Biochemist: The target is an acyl dehydratase from Actinomycetes: MTAPAPGVGDPLPSFSVVADEVRLFCYSALTWNPHRIHYDAPYAVEREGYPGLVVHGPFMSGLLLRGAQQWVAGRGRITGARSRSSVPAFSGESLTFVGEVTGVDGDLAELSVRLLRSDGAAACEGTVHVRLTCPSSSTPGSTPCTPPSGR

The starting nanobody, numbered sequentially, is: QVQLVESGGGLVQAGGSLRLSCAASESIDSFLEIGWFRQAPGPEREFVATIFWAGGPTYYRNSVKGRFTISRDNAKNTVYLQMNNMKPEDTAVYYCAARETADDFSYDDLKYWGQGTQVTVSS

In silico complex, binder last:
């Protein structure tokens, strides 16, 4: 693994997910989440006023961690994360992961991560803390970090 | 402890208008969302309108869309429900409710509730 040292402002790789009704139903079943807004479209629309089925908060937090984990692979490990929901997201819309490096101090990095609805609003956002296997270099042009052995 | 106090209820003729206020004991910036619910005779409170702090999306029960508008005034720590073209079926006790966070956006989990204000629409 020859990943370059991270810098503040570096974007994380982006991706998009559409959570369809089948996926939401399965997620509710897997997590024992009985709230009808996730699987009962007439209820979500008529009783709770949403434009359709609502994506679970933990499903969205999981996508934030997925994006952070993909960036971290081969350069370190996640040591902590916080996230919060901001606005609901709905079945069928494209949810886009975006992130950037917001801090680097030695072998510690901080990431800002968000999950965007199709209208650009952040449905979920968070902060991820990473311990790098190779500290950020203070020497310009330094060689890429050697990947950790046996891990 | 967060407290919510509703006001502005009363008697109104069908077709008329009324504005409800929900005054919060803490800054409304600290809430994820604040909304209005109502209870007519029967076992269940029903959703009316909600406003989210971040970005400000609003959601309405279908039967009130186009007639009711939810809004906020940060300086007064107050959320309003403007109710226009009122109908007898809008008669209910109206409650303000709020939460600071959500793992899920179901209204079953709203944490803070006001005492309610009666709205009566005469035909």
């Amino acid at each position: 693994m020859t990943a370059p040292a991270p810098g503040v402002g570096d974007p994380l790789p982006s991706f998009s997910v559409v959570a369809d009704e089948v996926r939401l139903f399965c997620y509710s079943a897997l997590t024992w989440n009985p709230h009808r807004i996730h699987y009962d479209a007439p209820y979500a629309v008529e009783r709770e006023g949403y434009p359709g089925l609502v994506v679970h908060g933990p499903f969205m937090s999981g996508l934030l961690l997925r994006g952070a984990q993909q960036w971290v692979a081969g350069r370190g490990r996640i040591t902590g994360a916080r996230s919060r929901s901001s606005v609901p997201a709905f079945s069928g819309e494209s949810l886009t992961f975006v992130g950037e490096v917001t801090g680097v101090d030695g072998d510690l990095a901080e990431l800002s991560v968000r999950l965007l609805r199709s209208d650009g609003a952040a449905a979920c956002e968070g902060t991820v803390h990473v311990r790098l296997t190779c500290p950020s270099s203070s020497t310009p042009g330094s060689t890429p970090c050697t990947p950790p052995s046996g891990r | 402890q967060v407290q919510l106090v509703e006001s502005g209820g009363g008697l109104v003729q069908a077709g008329g208008s009324l504005r409800l206020s929900c005054a919060a004991s803490e800054s409304i910036d600290s809430f994820l969302e604040i909304g209005w619910f109502r209870q007519a005779p029967g076992p269940e409170r029903e959703f009316v309108a909600t406003i989210f702090w971040a970005g400000g999306p609003t959601y309405y029960r279908n039967s009130v869309k186009g007639r009711f508008t939810i809004s906020r005034d940060n300086a007064k720590n107050t959320v309003y429900l403007q109710m226009n073209n009122m109908k007898p079926e809008d008669t209910a006790v109206y409650y303000c409710a709020a939460r600071e966070t959500a793992d899920d956006f179901s209204y079953d989990d709203l944490k803070y509730w006001g005492q309610g204000t009666q709205v009566t629409v005469s035909s």

Structural biologist: All structures and binding outcomes here are computer predictions rather than measurements.

Biochemist: What's your best estimate of how F52V affects binding?

Structural biologist: It weakens it greatly, by this estimate. The binder's F52, in CDR2, rests against target V87 and P88. With valine, no reliable complex emerges, perhaps because it cannot cover that nonpolar patch.

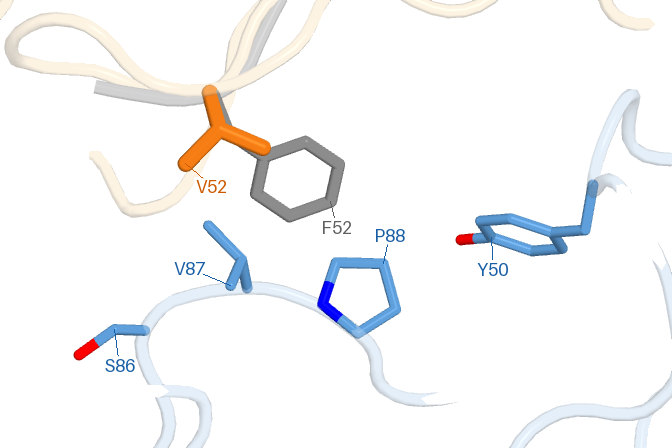
F52V overlaid on the earlier pose, old side chain gray and new orange, with target Y50, V87 and P88 in blue. These views use one predicted model apiece and draw its polar contacts as dashes; the description keeps to bonds found in a majority of the models.

Biochemist: Should I expect D103L/F105I to boost binding?

Structural biologist: No, expect a steep decline. In CDR3, D103 makes a backbone hydrogen bond with target G57, while F105 nestles among target V54, S85, V87 and P88. The variant cannot be placed confidently; isoleucine may fill that hollow poorly.

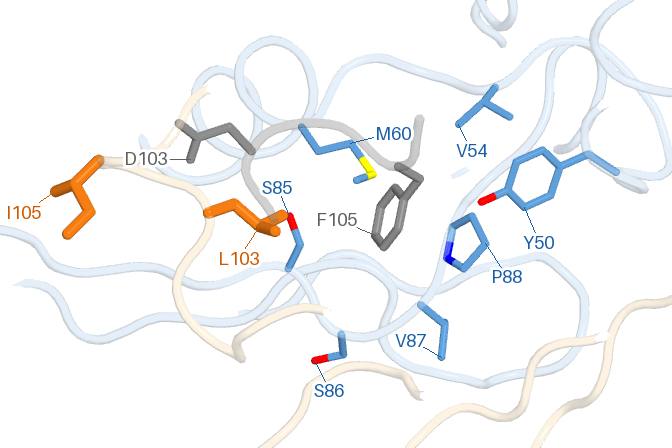
D103L/F105I overlaid on the earlier pose, near target V54, V87 and P88.

Biochemist: Is binding preserved in F105Y/S106T?

Structural biologist: No, it's predicted to fall sharply, with no dependable pose. Tyrosine adds a hydroxyl in largely nonpolar surroundings, and threonine adds a methyl where S106 meets target H35 and I37. Either could crowd the site.

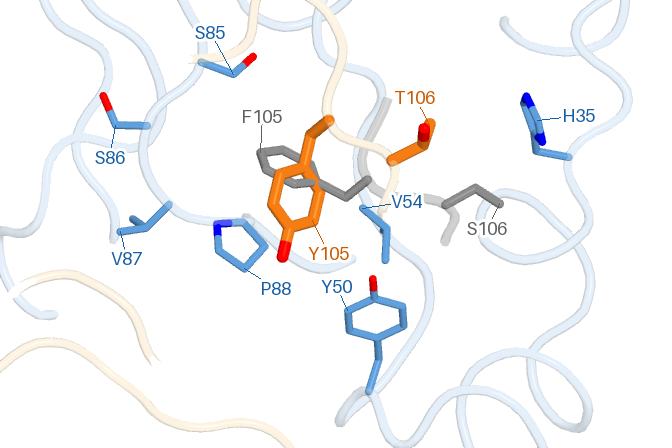
F105Y/S106T near target H35, V54 and P88.

Biochemist: Is Y59L/D103Q expected to increase affinity?

Structural biologist: No, a decrease is expected. CDR2's Y59 spans target Y50, P51, P88 and F90, whereas leucine reaches only Y50. Binder P57 also loses target V87. Q103 keeps the backbone bond and adds contact with target P58, so I suspect the missing ring.

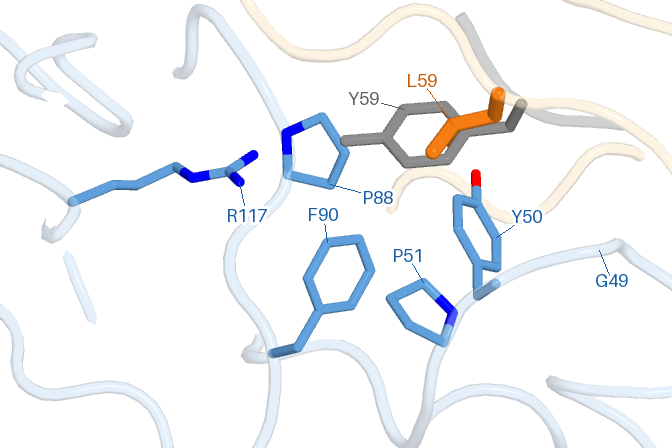
Y59L near target Y50, P51, P88 and F90.

Biochemist: Would A54I/Y59L strengthen the grip?

Structural biologist: No, the modelled grip is far weaker, and the pose uncertain. Besides losing the Y59 ring, this design adds bulk where CDR2's A54 grazes target S86 and V87, possibly without room for it.

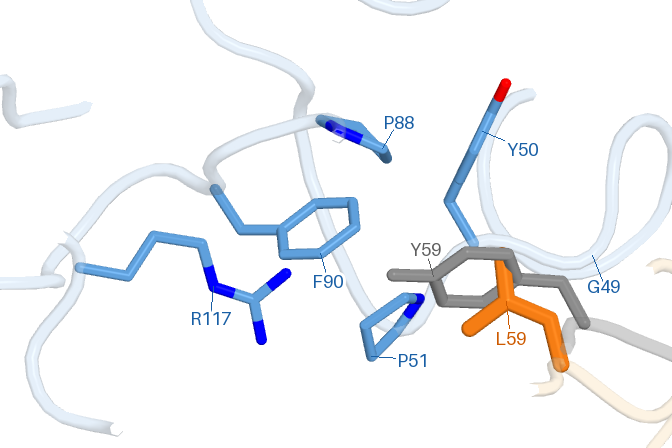
Y59L beside target Y50, P88 and F90.

Biochemist: What do you estimate for F52T/D108Y?

Structural biologist: Much weaker binding, without a credible complex. Tyrosine removes a CDR3 negative charge near target E48, but threonine strips away the ring facing target V87 and P88. Either replacement could be responsible.

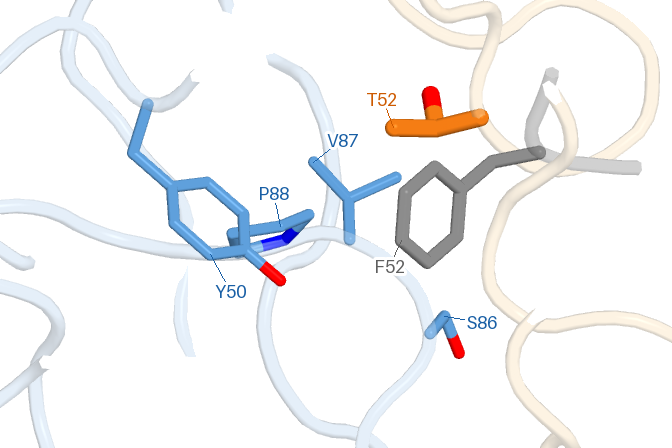
F52T near target V87 and P88.

Biochemist: Should Y59P/F105N boost binding?

Structural biologist: No, a major decline is likely, and no pose is trustworthy. Both rings flanking target P88 disappear. Proline also constrains the backbone, and asparagine is a polar substitute in a greasy spot.

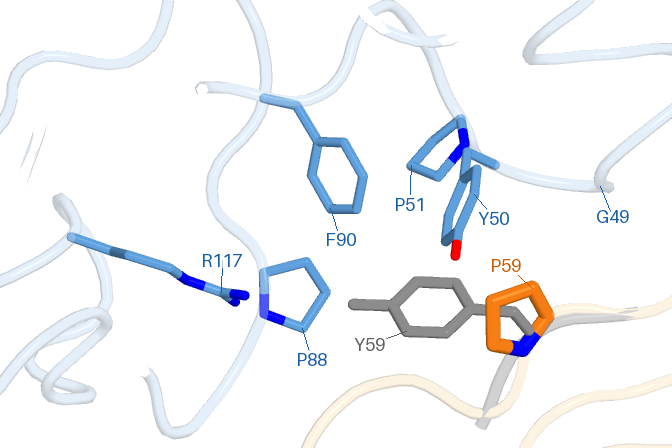
Y59P near target P51, P88 and F90.

Biochemist: Does D108G preserve binding?

Structural biologist: No, predicted binding drops drastically, leaving no convincing complex. Removing a like charge near target E48 ought to help, so the contacts don't explain this. Glycine might make CDR3 too flexible.

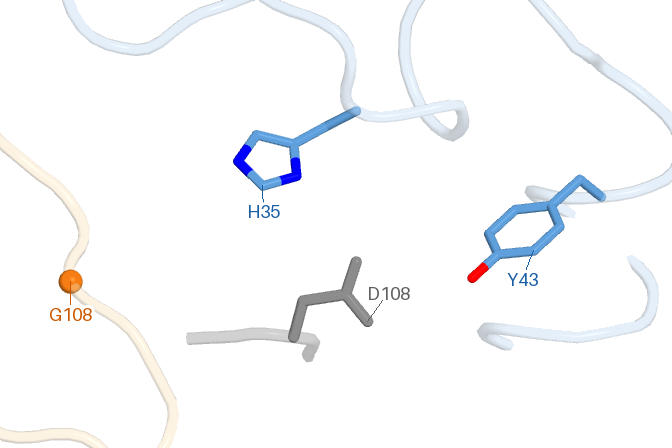
D108G overlaid on the earlier pose, near target H35 and Y43.

Biochemist: Is F52M/D103Q expected to raise affinity?

Structural biologist: No, a large decrease is expected, with the placement unresolved. Q103 kept its backbone bond to target G57 earlier, so suspicion falls on methionine, which lacks a flat face for target V87 and P88.

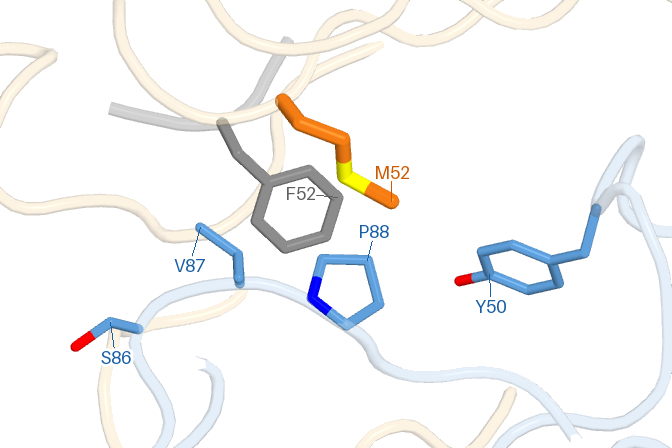
F52M near target V87 and P88.

Biochemist: Would F31L tighten the grip?

Structural biologist: Yes, it strengthens predicted binding, and this design becomes the incumbent. Neither side chain at this CDR1 position consistently touches the target, so contacts offer no explanation.

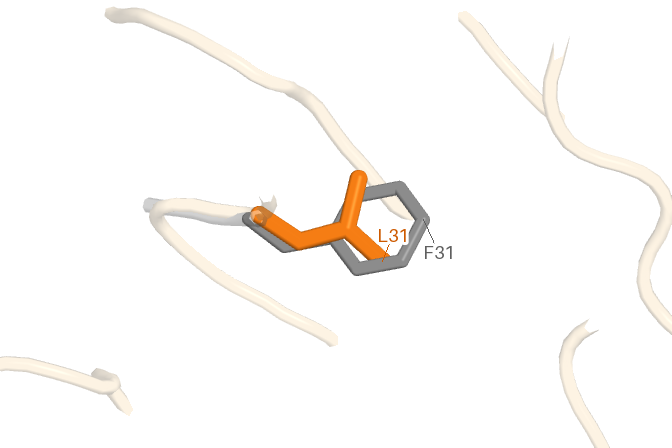
F31L, with no target residue close enough to draw.

Biochemist: With L31 carried forward, what's your estimate for R99Y/D109E?

Structural biologist: Binding weakens greatly, by this estimate, and no firm pose remains. In CDR3, R99 only brushes target Y50, and D109 target H35. Such light contacts don't account for it; these residues may support the loop.

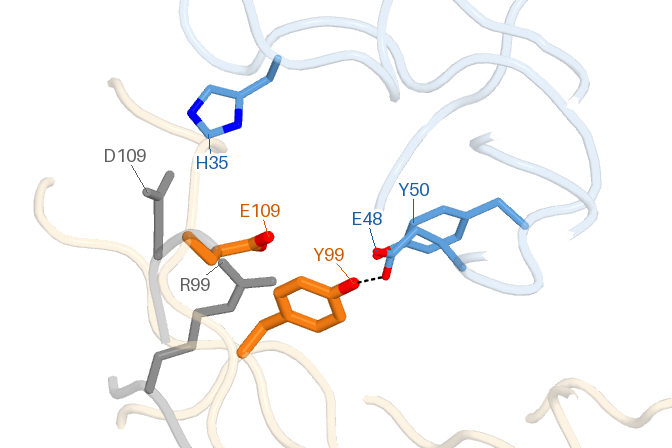
R99Y/D109E near target H35, E48 and Y50.

Biochemist: Should I expect a boost from D104T/S106I?

Structural biologist: No, expect a severe decline, with no reliable placement. The incumbent's D104 hydrogen-bonds to target N33, H35 and H38, and S106 lies against that H35. Shorter, uncharged threonine probably cannot sustain this network, and isoleucine may crowd it.

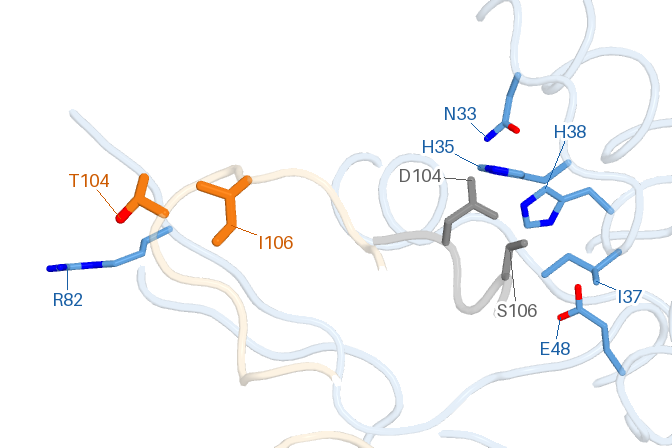
D104T/S106I overlaid on the earlier pose, near target N33, H35 and H38.

Biochemist: Is binding preserved with P57M/S106T?

Structural biologist: No, it's much reduced in the prediction. In CDR2, M57 keeps proline's contact with target V87 and reaches target R117 and A121. Binder Y59 and R61 gain hydrogen bonds to target R117 and E46, respectively. But Y59 loses target Y50, and binder D104 loses target H35, though T106 still touches it. The new contacts apparently cannot compensate.

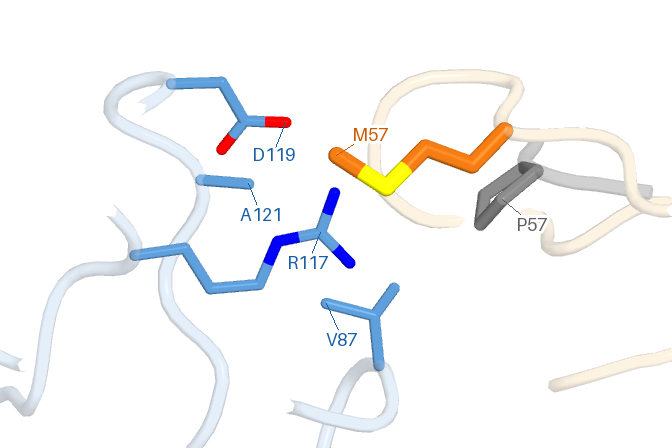
P57M near target V87, R117 and A121.

Biochemist: Is D108W/D109H expected to increase affinity?

Structural biologist: No, a large decrease is expected, with no settled pose. Rings replace two aspartates near target E48 and H35. As with glycine at 108, removing the charge brings no benefit, perhaps because CDR3's shape suffers.

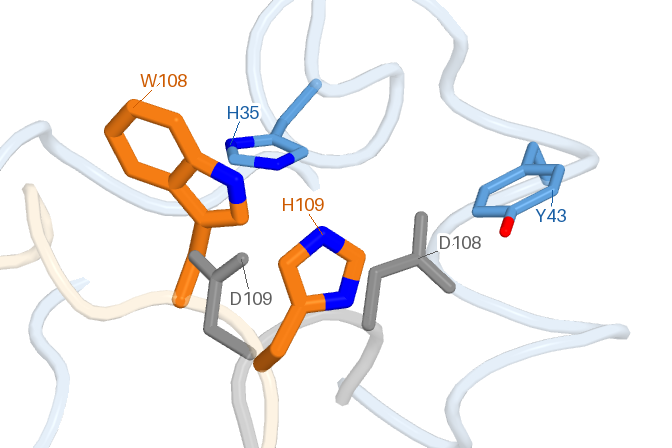
D108W/D109H overlaid on the earlier pose, near target H35 and Y43.

Biochemist: Would G56N/Y107H strengthen the grip?

Structural biologist: Yes, the computed grip improves, making this the incumbent. CDR3's H107 lies against target E48 and Y50, as tyrosine did, and keeps its backbone bond to E48. It trades a hydrogen bond to E48's backbone for one to Y50, while binder S106 gains one to E48. CDR2's position 56 has no lasting contact either way, so histidine plausibly helps, though it isn't tested alone.

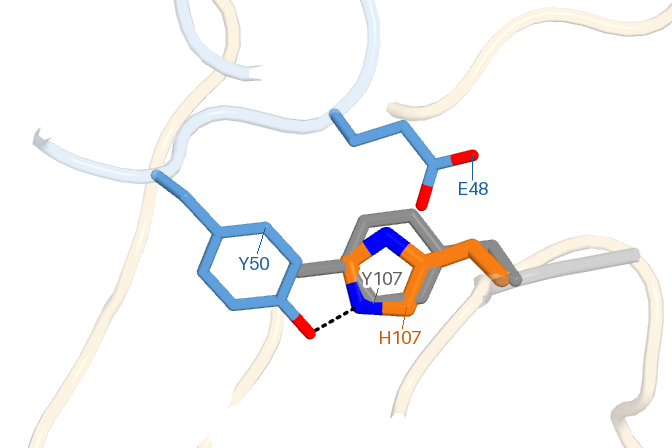
Y107H near target E48 and Y50.

Biochemist: On that background, how do you estimate F52Y/W53M?

Structural biologist: It strengthens binding, by this estimate, and takes over as incumbent. Y52 keeps a ring against target V87 and P88 and adds a hydrogen bond to target Y50. Binder A54 now settles against target S86, and F105 against target M60. Position 53 stays off the interface. The hydroxyl is an attractive explanation, but the two replacements aren't separated.

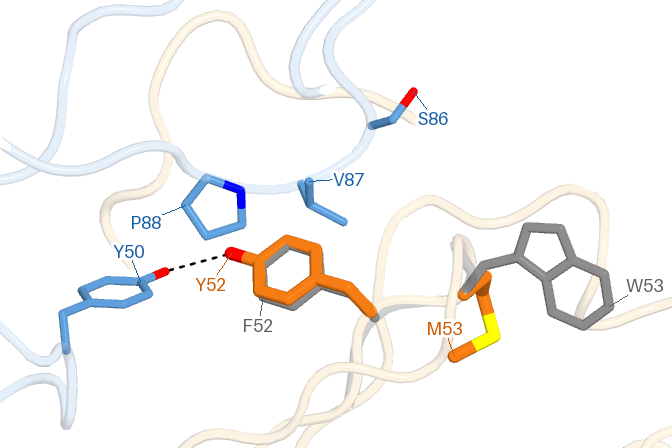
F52Y/W53M near target Y50, V87 and P88.

Biochemist: Should H107T boost binding?

Structural biologist: No, expect a decline. Histidine leans on target E48 and Y50 and hydrogen-bonds to both, whereas threonine merely skims E48. It seems too short to bridge them.

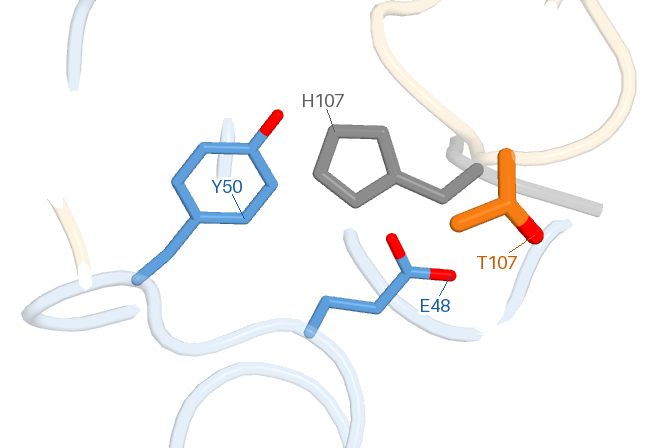
H107T near target E48 and Y50.

Biochemist: Which design is best overall?

Structural biologist: F31L/F52Y/W53M/G56N/Y107H, with a confidently modelled interface and far better predicted binding than the start: QVQLVESGGGLVQAGGSLRLSCAASESIDSLLEIGWFRQAPGPEREFVATIYMAGNPTYYRNSVKGRFTISRDNAKNTVYLQMNNMKPEDTAVYYCAARETADDFSHDDLKYWGQGTQVTVSS

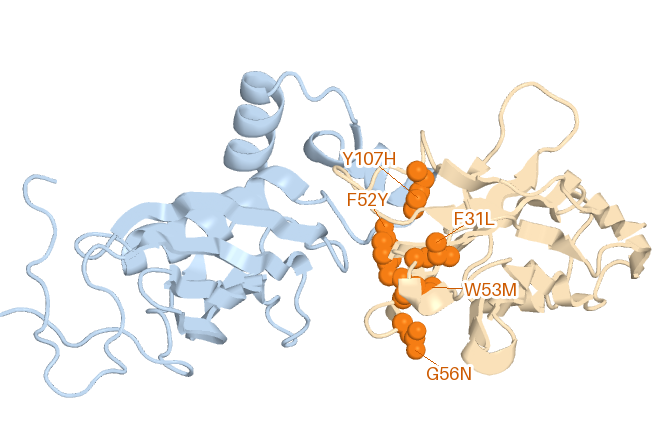
The final complex, target pale blue and binder pale orange, with changed side chains as orange spheres.

Biochemist: What does this target want from a binder?

Structural biologist: The predictions favor aromatic rings at binder positions 52, 59 and 105, surrounding target P88 and its neighbors. Tyrosine suits 59 and also 52, where it can hydrogen-bond to target Y50, while phenylalanine suits 105. Position 107 favors a ring that can hydrogen-bond, such as histidine, against target E48 and Y50. By the target's histidines, keep the small polar D104 and S106.

Avoid nonaromatic side chains at those four ring positions, and keep D108 despite its like-charged neighbor. Bulk at 54, 57 or 106 and changes at 99, 103 or 109 also look risky, although that evidence comes only from paired replacements. Beyond the interface, leucine is favored over phenylalanine at 31.